# Side-chain replacements in a minibinder against a DUF5615 family PIN-like protein

The target is a DUF5615 family PIN-like protein from the Terrabacteria group, possibly a single domain of it.

Target sequence: MLRLLSDENFNGDIVRGLFLRQPDLDLVRVQDVGLRKVDDQAILDWAANNERILLTHDRATMPDFAYERLARGEQMAGLFVVNDRMPVRQVIDELLLLIDCSEQPEWKGVVLYLPL

Starting design, a 65-residue helical minibinder: MIIFRILERGFEKLLEESDDPAIREELDRLRTLMASNPPPTYAEQRRFVERLFELRSEVAEQKAQ

Folding the sequences together gives this model.
Amino acid sequence: MLRLLSDENFNGDIVRGLFLRQPDLDLVRVQDVGLRKVDDQAILDWAANNERILLTHDRATMPDFAYERLARGEQMAGLFVVNDRMPVRQVIDELLLLIDCSEQPEWKGVVLYLPL
Amino acid sequence: MIIFRILERGFEKLLEESDDPAIREELDRLRTLMASNPPPTYAEQRRFVERLFELRSEVAEQKAQ
Repeated sequence: MLRLLSDENFNGDIVRGLFLRQPDLDLVRVQDVGLRKVDDQAILDWAANNERILLTHDRATMPDFAYERLARGEQMAGLFVVNDRMPVRQVIDELLLLIDCSEQPEWKGVVLYLPL
Repeated sequence: MIIFRILERGFEKLLEESDDPAIREELDRLRTLMASNPPPTYAEQRRFVERLFELRSEVAEQKAQ
């Protein structure tokens, strides 16, 4: 089971659809853990400290911050960059594949782009 | 690459879930292609992903009957 964190602007339809398909999903939202309106670097710090893979639509800046962390030797549980033009059903399908067919430690230091 | 390992695990799970000979034959063929040398390219990865989801849908439909 993967441990996920969705950022504030992550499409809520994806999160709802994931929980419908897998009610025991281990996903928390940034807004539910007291991180509303926090900058991207603080979100990455929190995700790393809590060993959660971050889900984001931010292709513009979030990957750069993640690579900067890795260049400094800082930990990262993983980053999934989901294209915001993907059909919601396709995102849910691909995320459920990752959840069913991978282990949390495999994603340490990895930036993954969806679609696969 | 992690994605090809994930795909292999996805095909293995479908082999465990289906006794349909046509589906099982297709799964075996896909796993053989994925184990090829040289390994599949990134463009070929997309096709494996699409085929995996088509087969997952077909197996799920068969199990719902």

The target's site is largely helical. It combines nonpolar L97, L98, C101 and W107 with acidic D93, E94, D100 and E106, and extends to L112 on a strand and L116 in a loop. The binder meets it with helix 1 (including positions 2 to 13) and helix 3 (including positions 42 to 57). Below, every residue numbered above 65 is the target's, and all others are the binder's.

Each trial modifies the best design so far. All structures and binding effects are computed, not measured, and may be mistaken.

## Trial 1: L7F and K13H

In helix 1, L7 has no stable contact with the target, while K13 rests against C101. Replacing both is expected to hurt greatly. No reliable binding pose emerges, so the responsibility of each replacement is unclear.

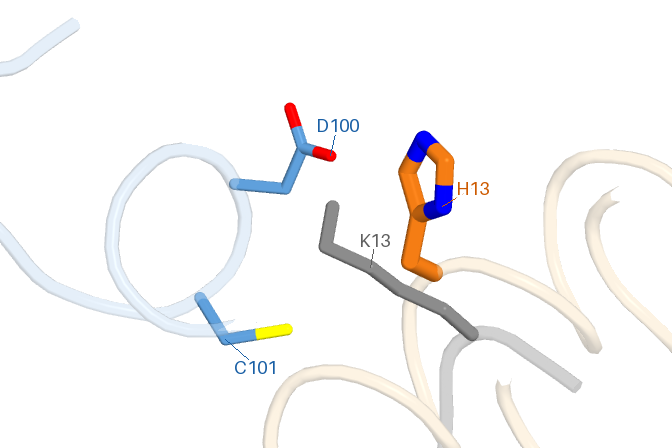
K13H beside target D100 and C101, with the old side chain gray, the new one orange and target residues blue. Dashes in these pictures mark polar contacts in a single prediction; the text goes by what most predictions agree on, which may be fewer bonds.

## Trial 2: R5N and I6H

Binder R5 forms a salt bridge with E106, and I6 nestles among L97, L98, C101, S102 and W107. These replacements are expected to hurt severely. The binder cannot be placed with confidence, plausibly because polar histidine suits this mostly nonpolar patch poorly.

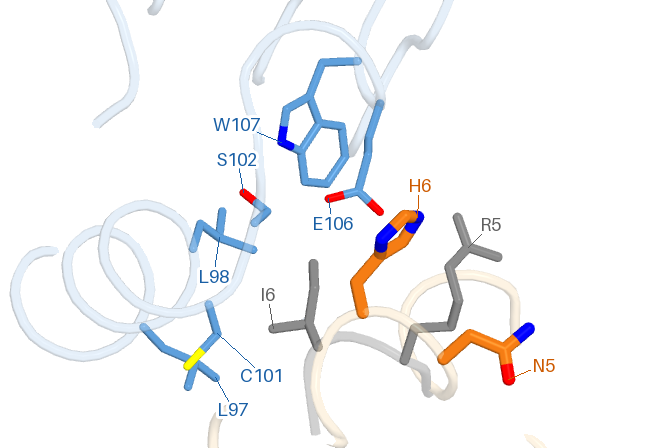
I6H and R5N, overlaid on the earlier pose, near target L97, C101, E106 and W107.

## Trial 3: I6T and R46Y

I6 occupies that patch, while R46 in helix 3 pairs with E94, touches L116 and hydrogen-bonds to its backbone. The pair is expected to hurt substantially. In a shifted pose, T6 retains only L97 and C101, and Y46 meets Q90. Reduced nonpolar packing and the lost arginine interactions probably outweigh contacts gained elsewhere.

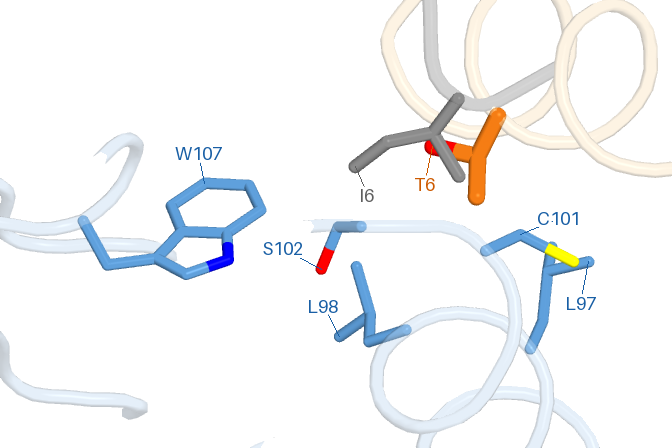
I6T among target L97, L98, C101, S102 and W107.

## Trial 4: R9Q, V49I and F53D

Binder R9 lies against C101, hydrogen-bonds to its backbone and pairs with E106. V49 touches L116, and F53 covers D93, E94 and L97. The combination is expected to hurt badly. No dependable pose remains. A likely contributor is aspartate's negative charge facing acidic D93 and E94.

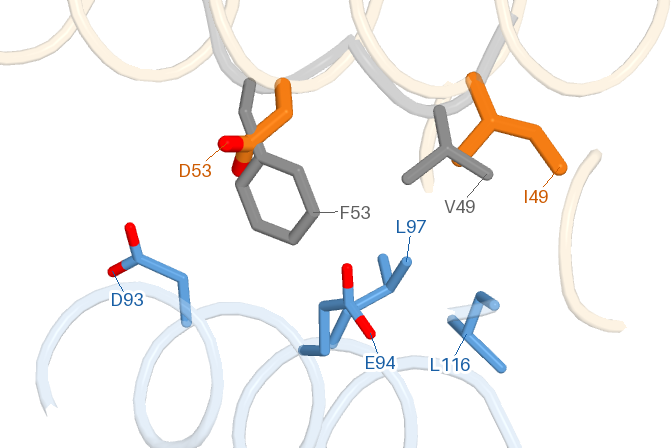
F53D and V49I, overlaid on the earlier pose, with target D93, E94, L97 and L116.

## Trial 5: G10L and R46F

Binder G10 only grazes C101, whereas R46 engages E94 and L116. Together the replacements are expected to hurt greatly. The binder's placement becomes uncertain. Leucine may crowd the approach to C101, and phenylalanine cannot supply arginine's polar bonds.

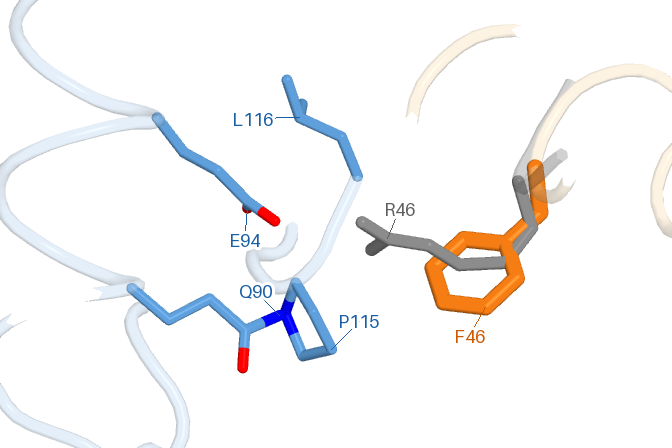
R46F, overlaid on the earlier pose, with target Q90, E94, P115 and L116.

## Trial 6: K13E and V49I

Binder K13 and V49 contact C101 and L116, respectively. Changing both is expected to hurt considerably. E13 leaves the target, I49 merely brushes L116, and I3, I6 and F53 lose some packing. Glutamate may be unwelcome near this acidic surface, and the larger isoleucine may disturb the fit.

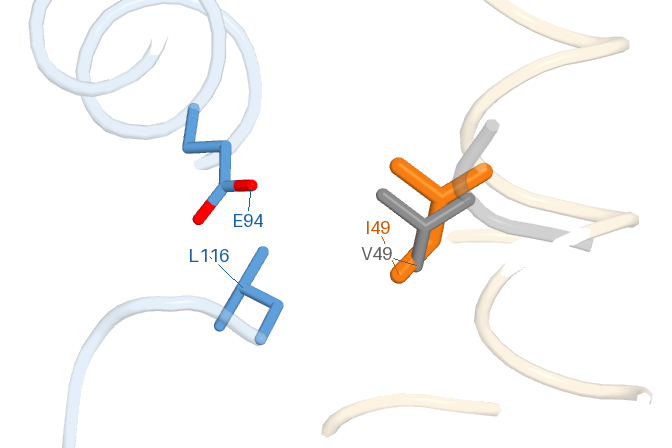
V49I beside target E94 and L116.

## Trial 7: I3F and R9Y

In helix 1, I3 touches L112 and R9 holds C101 and E106. The aromatic replacements are expected to hurt sharply. F3 contacts L116 instead, and Y9 stays against C101 without the hydrogen bond or salt bridge. Packing alone seems a poor substitute for those bonds.

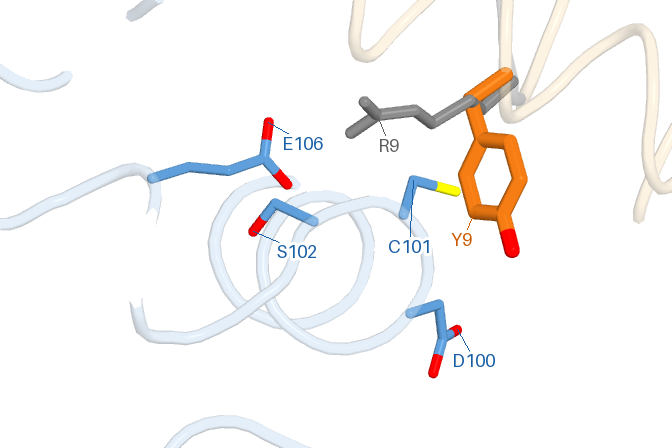
R9Y with target D100, C101, S102 and E106.

## Trial 8: L7F and L52V

Binder L7 lacks a lasting target contact, while L52 in helix 3 leans on L97. This pairing is expected to hurt severely. No trustworthy pose results. Valine may fall short of L97, although L7F, shared with trial 1, could also be responsible.

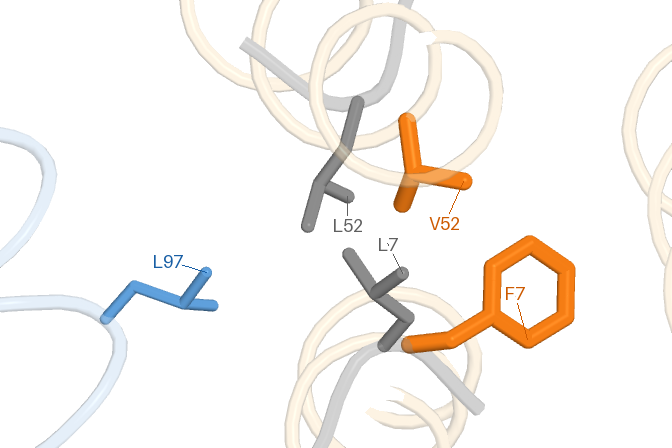
L52V and L7F, overlaid on the earlier pose, with target L97.

## Trial 9: G10I and K13V

Binder G10 skims C101, and K13 rests against it. These replacements are expected to hurt greatly. The complex cannot be modelled reliably. Both new side chains branch close to the backbone and may keep helix 1 from settling against the target.

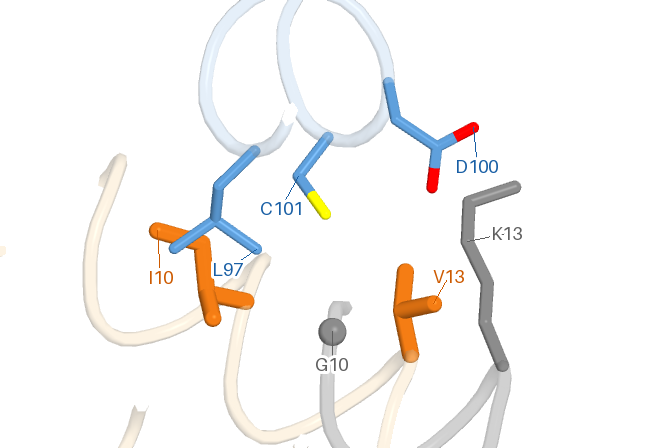
G10I and K13V near target L97, D100 and C101.

## Trial 10: I6V and F53L

Binder I6 sits in the patch around L97 and W107, and F53 spans D93, E94 and L97. Trimming both is expected to help, and this variant becomes the best design so far.

V6 keeps L97, L98 and W107, while L53 keeps D93 and L97. I3 gains L116 and R56 gains L97, although R5 and R46 lose their salt bridges. Smaller side chains that remain nonpolar may let the helices seat better, but neither replacement can be credited alone.

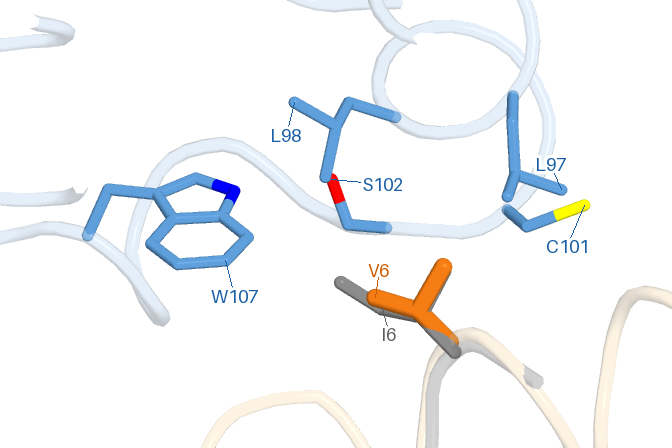
I6V among target L97, L98, C101, S102 and W107.

## Trial 11: R9Y, R46K and L52I

With V6 and L53 carried forward, R9 still bonds to C101 and E106, R46 only brushes P115 and L116, and L52 contacts L97. The replacements are expected to hurt badly. No reliable pose is found. Losing R9's polar bonds is a plausible cause, as in trial 7.

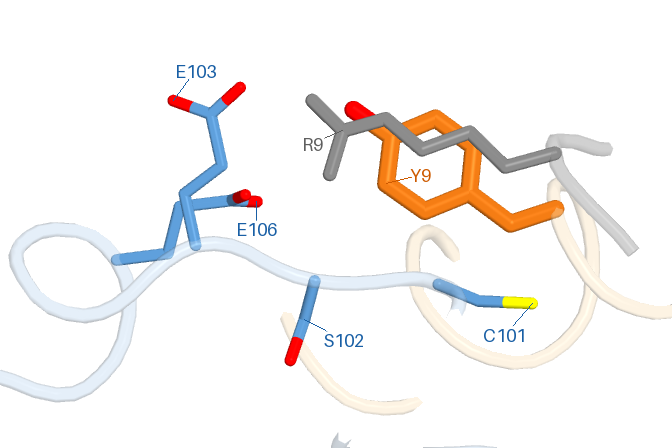
R9Y near target C101, S102, E103 and E106.

## Trial 12: R5Y, V49A and R56H

Binder R5 grazes C101 and E106, V49 touches L116, and R56 lies along L97 while pairing with D100. This set is expected to hurt substantially. The pose moves: Y5 hydrogen-bonds to E106, A49 meets L97, and H56 touches D100 without a salt bridge. That missing bridge, and R9's separation from C101, may explain the cost.

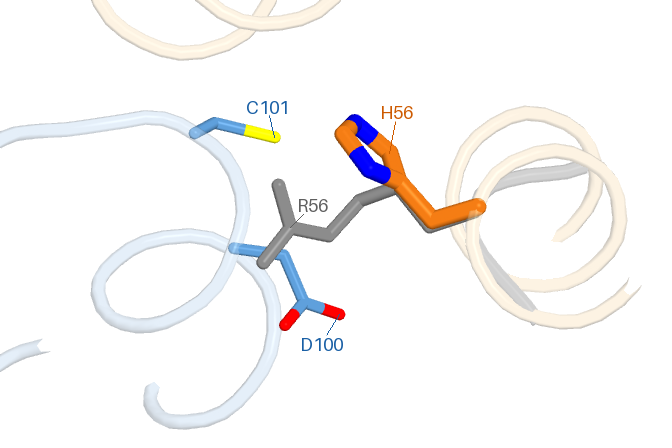
R56H with target D100 and C101, the old binder overlaid on the new pose.

## Trial 13: R5E, G10E and L53V

Binder R5 lightly touches C101 and E106, G10 skims C101, and L53 contacts D93 and L97. The changes are expected to hurt greatly. E5 sits near the like-charged E106, E10 meets C101, and both V53 and V6 lose L97. Charge repulsion and poorer nonpolar packing probably both contribute.

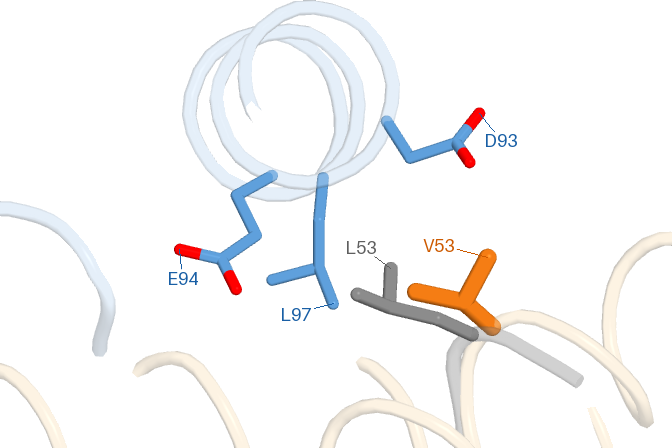
L53V beside target D93, E94 and L97.

## Trial 14: R46V and R56E

In helix 3, R46 brushes P115 and L116, while R56 engages L97 and D100. Removing both arginines is expected to hurt severely. V46 settles against L116, but E56 scarcely reaches L97 and loses the salt bridge. An acid facing D100 is a likely liability.

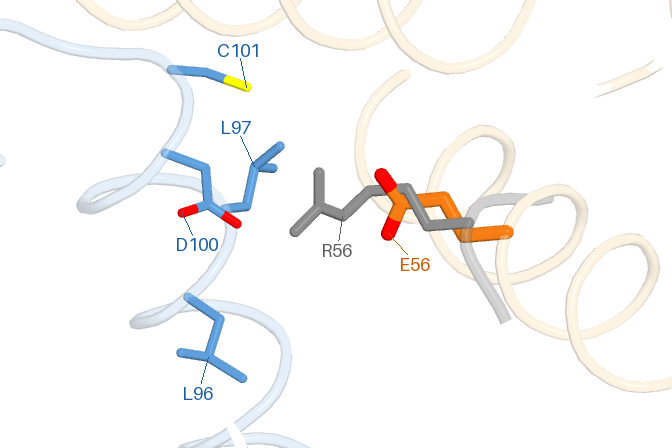
R56E with target L96, L97, D100 and C101.

## Trial 15: R9L and R56E

Binder R9 and R56 form salt bridges with E106 and D100, respectively. Their replacement is expected to hurt considerably. L9 keeps only nonpolar contact with C101, and E56 just grazes L97. R5 regains its bridge to E106, apparently too little to compensate.

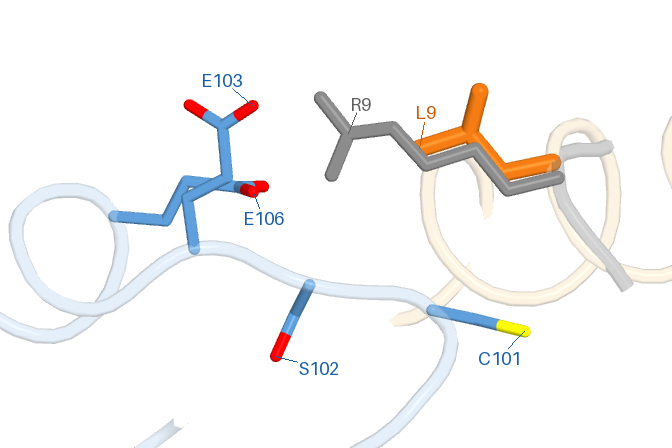
R9L near target C101, S102, E103 and E106.

## Trial 16: R5W, R9V and G10F

Binder R9 bonds to C101 and E106, with R5 and G10 making only glancing contact nearby. These replacements are expected to hurt badly. The binder has no convincing placement, perhaps because bulky rings crowd helix 1's contact face while valine removes R9's bonds.

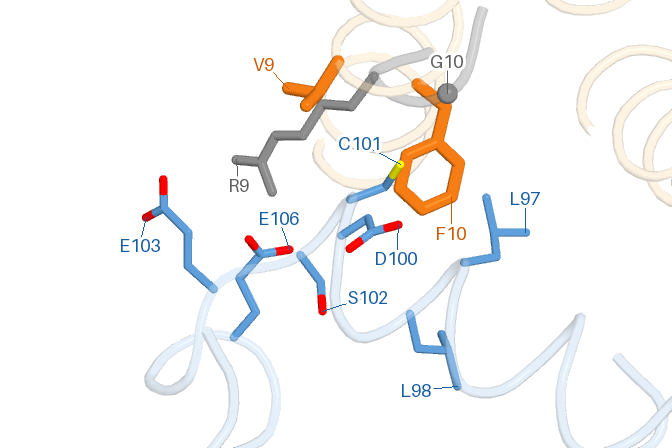
R9V and G10F, overlaid on the earlier pose, near target L97, D100, C101 and E106.

## Trial 17: R5L, R46V and R56Y

Binder R5 and R46 touch the target lightly, whereas R56 holds L97 and D100. Replacing all three is expected to hurt greatly. L5 and V46 make no stable contact. Y56 keeps L97 and hydrogen-bonds to D100, but L52 loses L97. The removed positive charge may matter more on this acidic site than the new hydrogen bonds, which include one from S57 to R89.

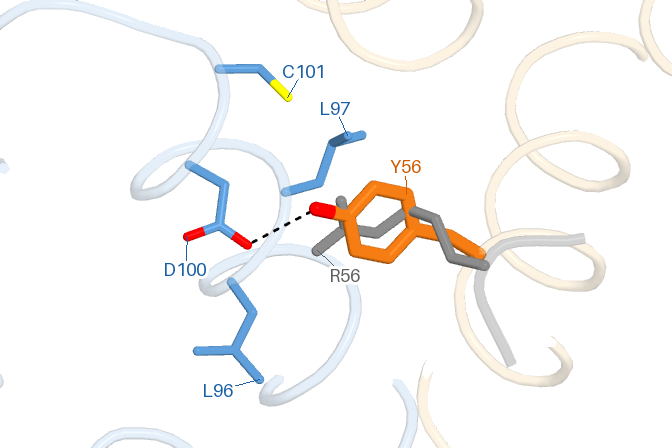
R56Y with target L96, L97, D100 and C101.

## Trial 18: V6R and S57A

Binder V6 lies against L97, L98 and W107, and S57 grazes R89. The pair is expected to hurt sharply. R6 keeps W107 and hydrogen-bonds to the E106 backbone but leaves both leucines, while A57 has no lasting contact. R9 also loses its hydrogen bond to C101. A long, charged residue appears ill suited to position 6.

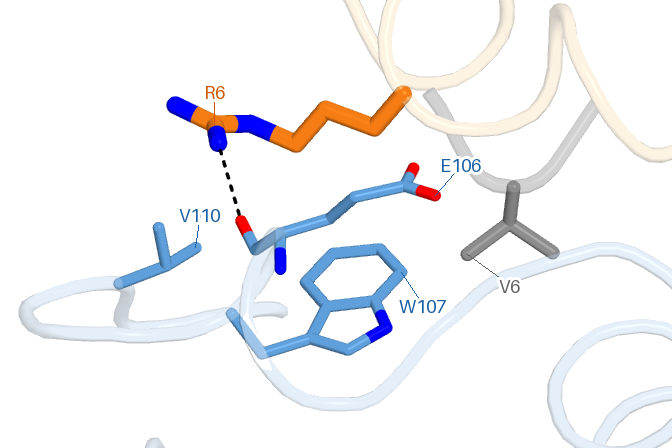
V6R with target E106, W107 and V110, the old binder overlaid on the new pose.

## Trial 19: L33I, S36R and F48Y

Binder L33 in helix 2, S36 in a loop and F48 in helix 3 all lack stable target contacts. Their replacement is expected to help, and all three changes are kept. The new residues likewise stay off the target, although V6 gains contact with C101. The contacts do not readily explain the benefit; an indirect effect on the binder's fold or charge is possible.

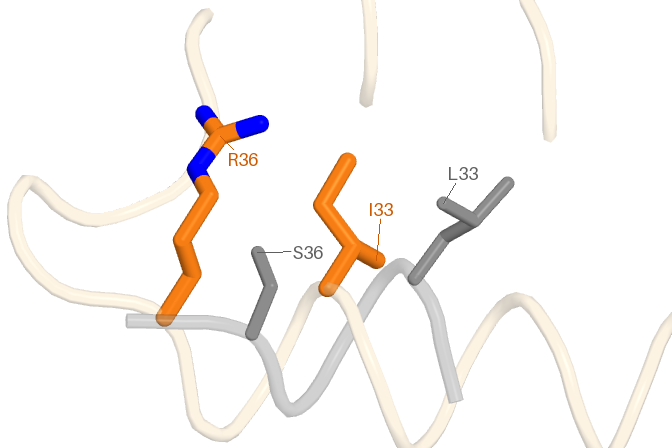
L33I and S36R, the old binder overlaid on the new pose, with no target residue close enough to draw.

## The design with I6V, L33I, S36R, F48Y and F53L

The best design overall combines the replacements of trials 10 and 19. It is predicted to be far better than the start, with a confidently modelled interface.

Final sequence: MIIFRVLERGFEKLLEESDDPAIREELDRLRTIMARNPPPTYAEQRRYVERLLELRSEVAEQKAQ

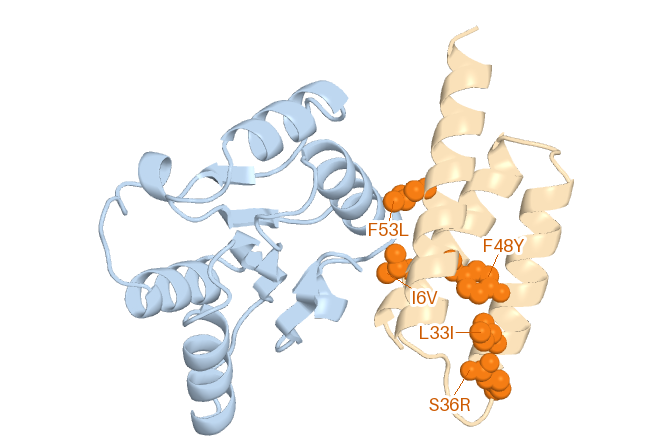
The final complex, with the target pale blue, the binder pale orange and side chains that differ from the start as orange spheres.

## What the target wants from a binder

The predictions favor a compact nonpolar center bordered by positive charge. On helix 1, I2 contacts target W107 and V110, I3 contacts L112 and L116, and V6 contacts L97 and C101. On helix 3, L52 and L53 cover L97, while Y42, Q45 and V49 gather around L116. Valine at 6 and leucine at 53 are favored as a pair.

Around this center, the predictions favor arginine at 9 for E106 and the C101 backbone, at 56 for D100 and L97, and at 46 for E94 and the L116 backbone, although the E94 bridge comes and goes. They also favor keeping glycine at 10 and lysine at 13, beside C101.

They disfavor polar or charged residues at 6, bulk at 7 or 10, acids at 5, 10, 13, 53 or 56, and loss of the interface arginines. Because every trial combines replacements, each of these preferences is an inference rather than an isolated effect.